Designing a Minibinder Against an Actinomycetes Transcriptional Regulator

The target is a transcriptional regulator from Actinomycetes, and the sequence shown may be one domain of it.

Target sequence: MPERQQVRVTLRQLLESMDGMPAYVGGARSEILAWNRMAAALFGDWGQLPPAERNWSRLTFLSPDYRRLFLDWDSKASDMVSYLRLYAGQHPDDPDLSALVGELSVKSEEFRRLWATHDVKEKGHGVKRMRHPLVGELTLAYETLYLPDDAEQYLCVYHAEPGSPSAEALCLLASWGVDAAEAQSNSTRSR

Starting binder sequence: SLEEDEEIYRDAKEIAKAEYRRMRRRFRENGGDRSNAAFRRSVRVYRRLQRVVARLGRRVERRRR

The structures and the binding changes described here are all predictions from a computational model; none was observed in an experiment.

The first mutant carried two substitutions, I8L on the binder's first helix and R44N on its second. Together they were predicted to be severely damaging. In the starting design, Ile8 rested against the target's Val9 and Gln13, while Arg44 hydrogen-bonded to His159, lay against His159 and Pro162, and formed a salt bridge with Glu161. Asparagine has no charge with which to keep that salt bridge, which may be part of the problem, but the pair was tested together and neither change can be blamed alone. The model found no dependable placement for the mutant, so its new contacts are unknown. The starting design remained the working design.

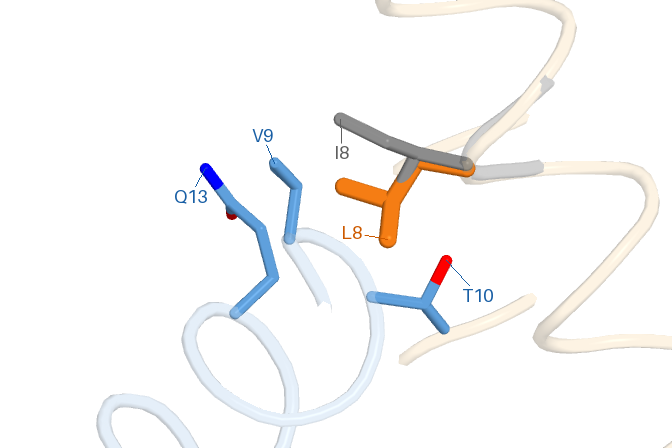
I8L laid onto the earlier design's pose, with the old side chain in gray, the new one in orange and the target's Val9, Thr10 and Gln13 in blue. In every panel, a dashed line is a polar contact in that particular model; a bond that most other predictions lack is treated as absent in the text.

The next mutant had a single substitution, R26K, on the first helix. It was expected to hurt binding greatly. Arg26 hydrogen-bonded to the target's His125, lay against the same residue, and formed a salt bridge with Glu143. Lysine keeps the positive charge, so charge alone does not seem to be enough here; arginine's larger, flatter head group may be needed to serve both target residues. The substitution was dropped.

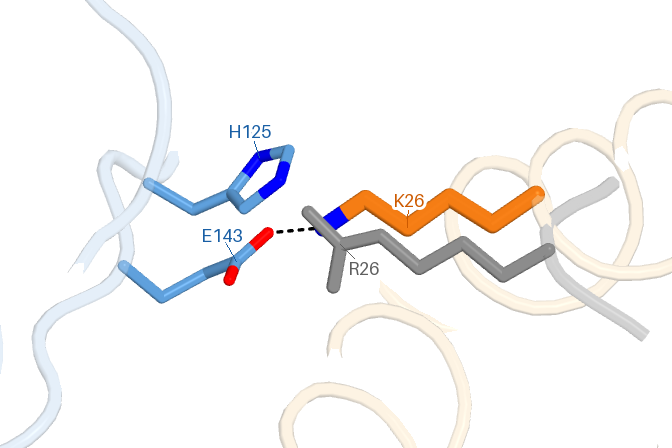
R26K, shown with the target's His125 and Glu143.

R26Q tested the same position with a neutral, polar side chain. It too was predicted to impair binding by a wide margin. Glutamine can still form hydrogen bonds, but it cannot form a salt bridge with the target's Glu143, and that loss probably contributed. Arg26 stayed in the working design.

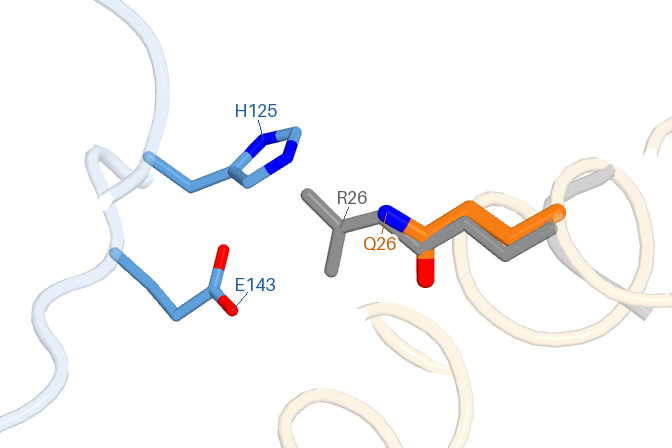
R26Q, shown with the target's His125 and Glu143.

Another mutant combined I8H on the first helix with L49V on the second. The pair was predicted to be damaging, though less drastically than the mutants before it. Ile8 touched the target's Val9 and Gln13, and Leu49 lay against Leu145. Histidine is more polar than isoleucine, and valine is smaller than leucine, so both changes plausibly weakened greasy contacts. Which one mattered more cannot be told, and neither was kept.

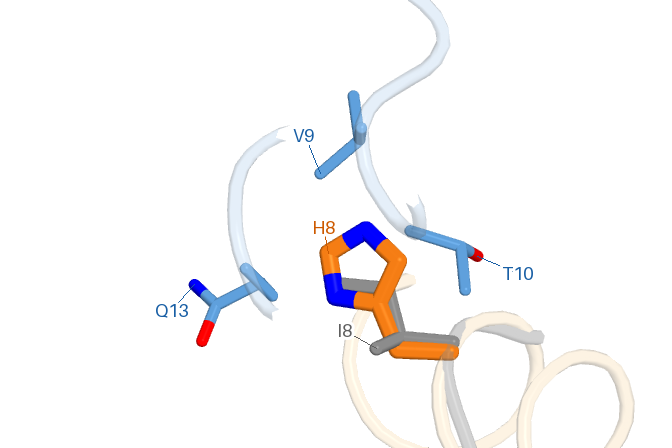
I8H laid onto the earlier design's pose, near the target's Val9, Thr10 and Gln13.

D11L and A18I, both on the first helix, came next. Together they were predicted to improve binding, and both were carried forward. Asp11 had formed a salt bridge with the target's Arg8 and a hydrogen bond to Thr10, and both were given up. In exchange, the binder's new Leu11 settled against the target's Leu11, Leu14 and Pro148, while Ile18 reached Pro148, where Ala18 had made no steady contact. The likely reason is that added greasy contact outweighed the lost polar ones, but the two substitutions were never separated.

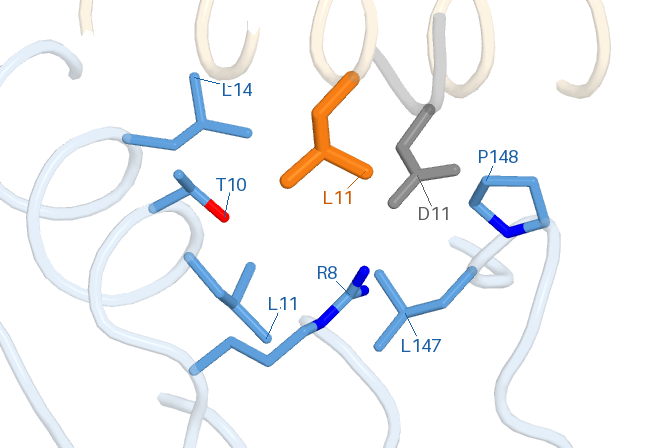
D11L, shown with the target's Arg8, Thr10, Leu11, Leu14, Leu147 and Pro148.

V45N, on the second helix, was then tried alone. It was predicted to be highly damaging. In the working design, Val45 lay against the target's Glu143, Val157 and His159. Asparagine is close to valine in size but polar, so the penalty probably reflects the loss of a greasy side chain from a partly greasy contact. Val45 was retained.

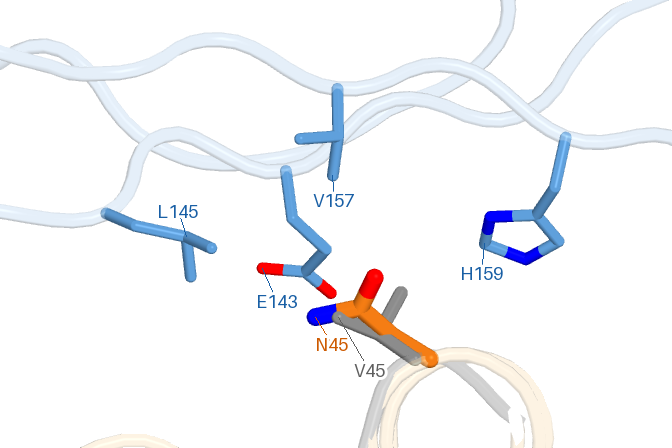
V45N, shown with the target's Glu143, Leu145, Val157 and His159.

The following mutant paired A12I with a second test of R26K, both on the first helix. It was expected to hurt binding badly. Ala12 had only a glancing contact with the target's Leu14, whereas Arg26 still lay against His125 and held its salt bridge with Glu143. The result agrees with the earlier failure of R26K alone, so that substitution could account for it; whether A12I added to the harm is unclear. Neither was adopted.

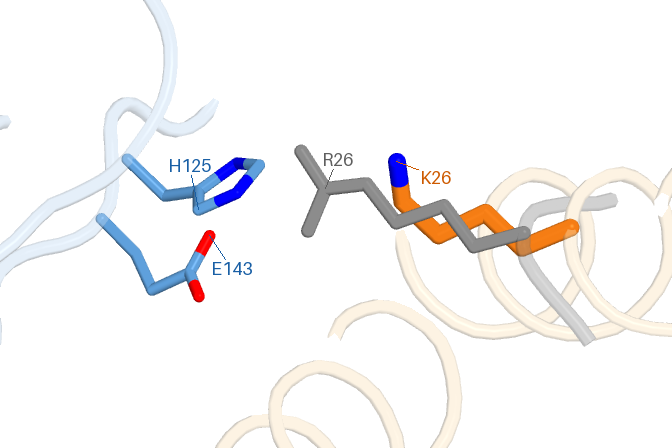
R26K in the changed working design, shown with the target's His125 and Glu143.

L11Y and L56M altered one residue on each helix. The combination was predicted to impair binding strongly. The binder's Leu11 was resting against the target's Leu11, Leu14 and Pro148, and Leu56 made slight contact with Leu14 and Ser17. Tyrosine is bulkier than leucine and carries a polar hydroxyl, which may suit this greasy patch poorly, but L56M could also be at fault. Both leucines stayed.

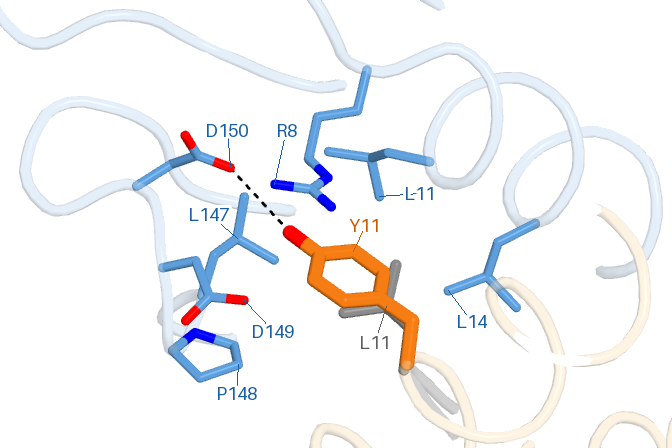
L11Y, shown with the target's Arg8, Leu11, Leu14, Leu147, Pro148, Asp149 and Asp150.

L56A examined the second of those positions by itself. It was predicted to be severely damaging. Alanine removes most of leucine's greasy bulk, yet Leu56 had only slight contact with the target's Leu14 and Ser17. Those contacts do not explain so large an effect. Leu56 was kept.

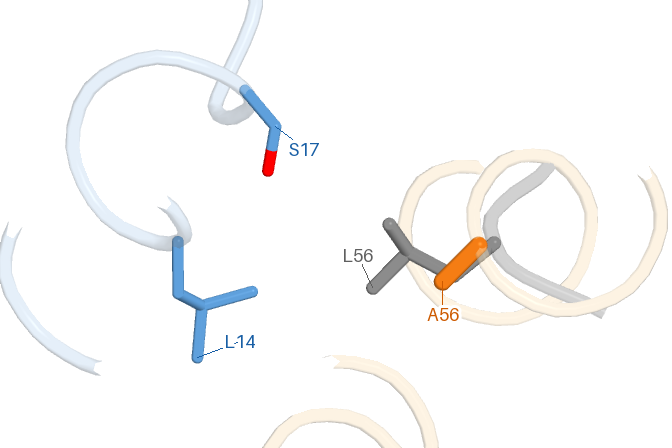
L56A, shown with the target's Leu14 and Ser17.

E19M, on the first helix, was again a lone substitution. It was predicted to be advantageous and became part of the working design. Glu19 had sat near the target's Glu143, two negative charges side by side, while also touching Leu145. Met19 lay against both residues without the charge. Relief of that repulsion is a reasonable explanation. Other contacts shifted as well: Glu7 gained a salt bridge with Arg8, while the binder's Leu11 lost its contact with Pro148.

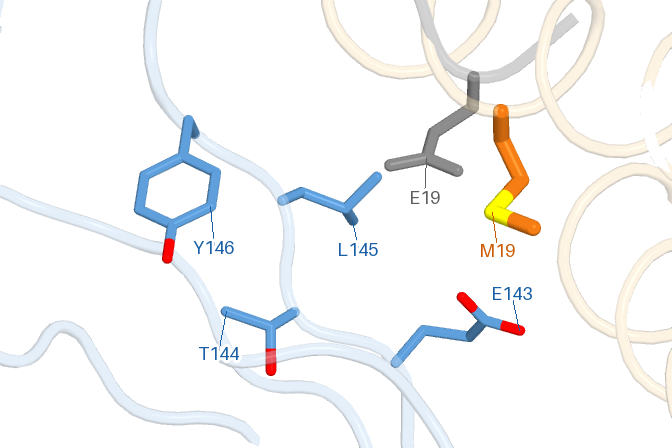
E19M, shown with the target's Glu143, Thr144, Leu145 and Tyr146.

E7L and R22I replaced two charged residues on the first helix with greasy ones. Together they were expected to hurt binding greatly. Glu7 had been paired with the target's Arg8 and rested against Thr10; Arg22 formed a salt bridge with Glu143 and hydrogen-bonded to the backbone of Thr144. Neither new side chain can form a salt bridge, which fits the loss, though the share owed to each is unknown. The working design did not change.

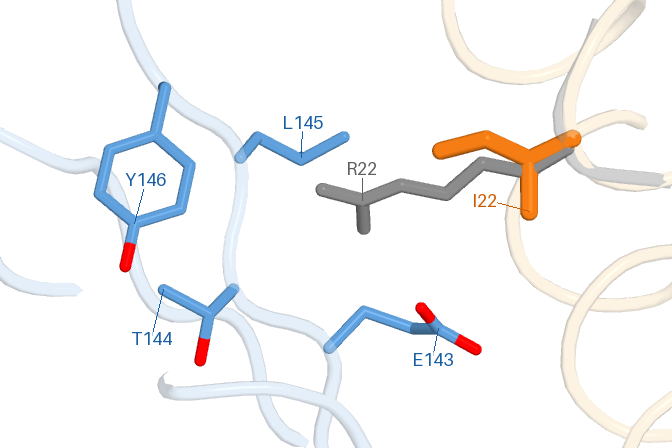
R22I laid onto the earlier design's pose, near the target's Glu143, Thr144, Leu145 and Tyr146.

E14R reversed a charge on the first helix. It was predicted to be very damaging. Glu14's one noted contact was with the target's Pro148, an uncharged residue, and that does not account for the size of the effect. Glu14 remained.

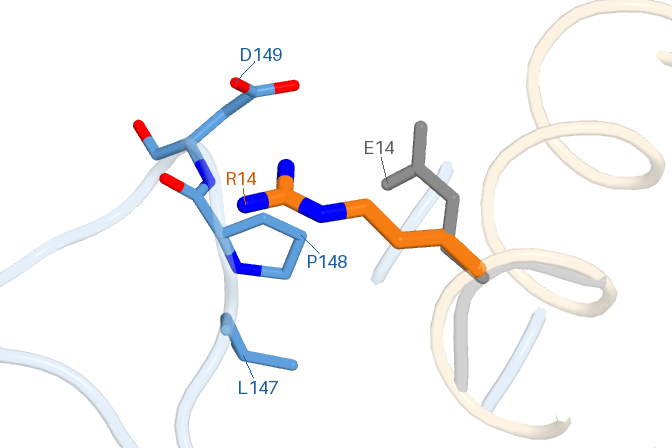
E14R laid onto the earlier design's pose, near the target's Leu147, Pro148 and Asp149.

R22K returned to position 22 with a milder change. It was predicted to improve binding and was carried forward. Lys22 kept the salt bridge with the target's Glu143 and also lay against Glu143 and Leu145, although the hydrogen bond to the backbone of Thr144 disappeared. Lysine keeps the positive charge, and its greasy stem may suit Leu145. The same swap had failed at position 26, so arginine and lysine are not interchangeable across this surface.

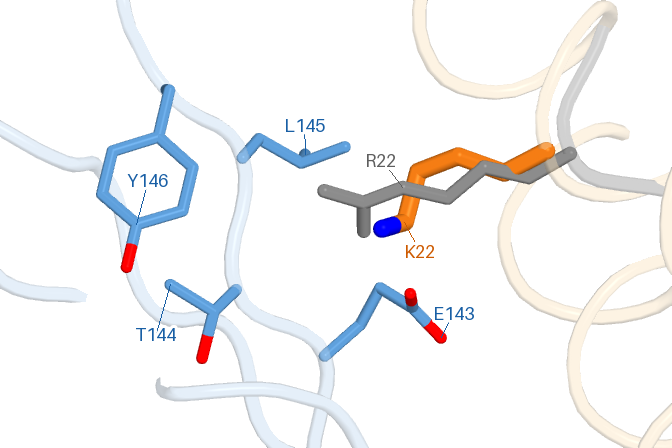
R22K, shown with the target's Glu143, Thr144, Leu145 and Tyr146.

V45I and R48A then changed two residues on the second helix. The pair was predicted to be advantageous, and both entered the working design. Val45 had been touching only the target's His159; Ile45 reached Ala141, Tyr142, Glu143 and His159. Arg48 gave up a hydrogen bond to the backbone of Asp19, but Ala48 still touched Met21. The larger greasy residue at 45 probably helped, though R48A's contribution cannot be separated from it.

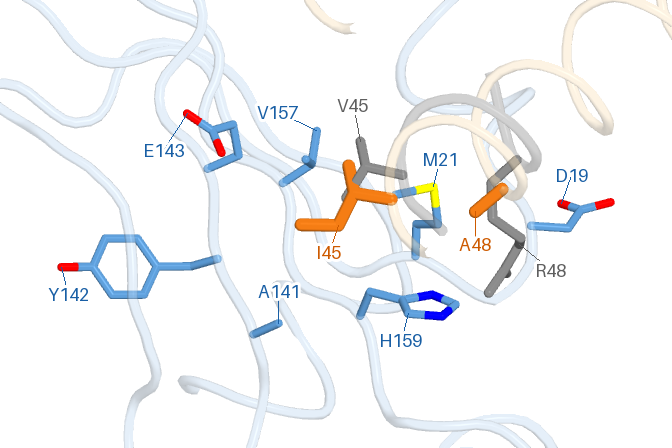
V45I and R48A, shown with the target's Asp19, Met21, Ala141, Tyr142, Glu143, Val157 and His159.

A38T and R63A, also on the second helix, formed the next pair. They were predicted to be tolerated, with binding about the same. Thr38 made a somewhat firmer contact with the target's His125 than Ala38 had, and position 63 had no steady contact either before or after. With so little altered at the interface, a neutral result is unsurprising. Neither substitution was carried forward.

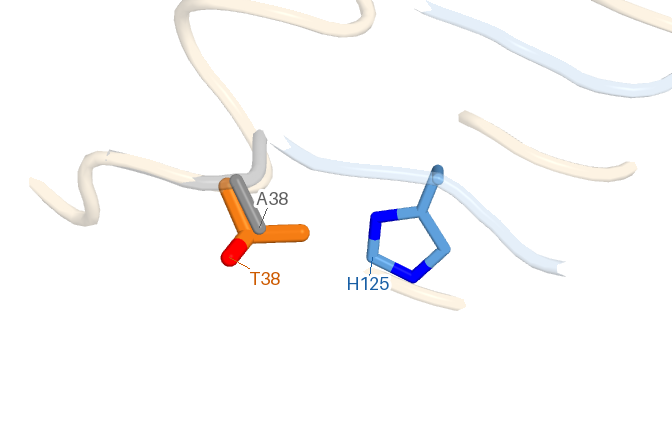
A38T, shown with the target's His125.

I8L and A38T were combined in another mutant. Binding was predicted to stay about the same. Leu8 touched the target's Thr10, Gln13 and Leu14, just as Ile8 had, and Thr38 made only a slight contact with His125. Leucine and isoleucine are equally greasy and similar in size, which fits the even result. The working design was left as it was.

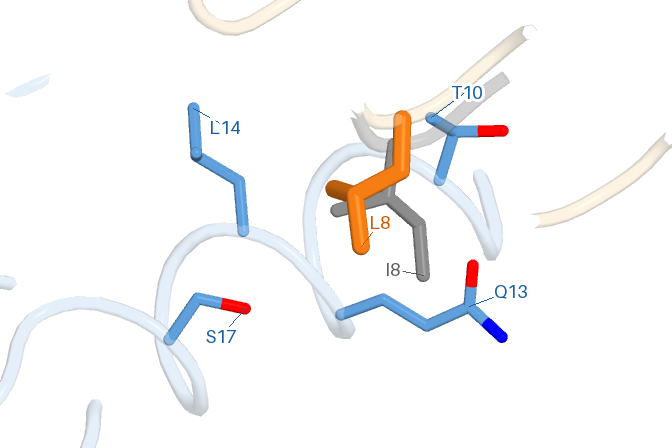
I8L, shown with the target's Thr10, Gln13, Leu14 and Ser17.

The best design overall was therefore the one carrying D11L, A18I, E19M, R22K, V45I and R48A. It is predicted to bind far better than the starting design.

Final binder sequence: SLEEDEEIYRLAKEIAKIMYRKMRRRFRENGGDRSNAAFRRSVRIYRALQRVVARLGRRVERRRR

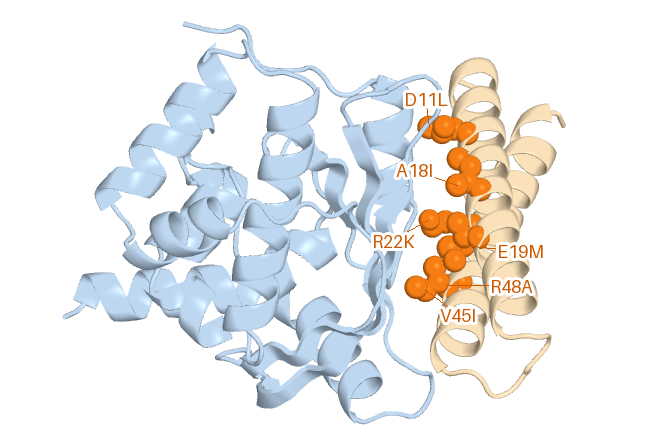
The whole final complex, with the target in pale blue, the binder in pale orange and the side chains that differ from the start as orange spheres.

For this target, the predictions favor a binder that combines greasy contacts with a few well-placed positive charges. On the first helix, position 8 suits isoleucine or leucine, which lie against the target's Thr10, Gln13 and Leu14. Leucine is favored at 11, near the target's Leu11 and Leu14, although it was introduced together with A18I. Methionine is favored over glutamate at 19, beside Glu143 and Leu145.

The target's Glu143 calls for positive charge, but the details depend on position. Lysine is preferred at 22, while 26 needs arginine, which also contacts His125; both lysine and glutamine were predicted to fail there.

On the second helix, position 45 wants a greasy side chain. Isoleucine looks best, with the caution that it arrived alongside R48A, and asparagine should be avoided. Leucine should stay at 56, and glutamate at 14, even though the contacts do not explain why either matters so much. Arginine at 44 is also safer left alone: its replacement by asparagine was predicted to fail alongside I8L, a change later tolerated in a different background. Positions 38 and 63 appear to have more freedom, at least for the changes tried.

The predictions warn most clearly against placing negative charge beside Glu143, removing the arginine at 26, or putting a polar residue at 45.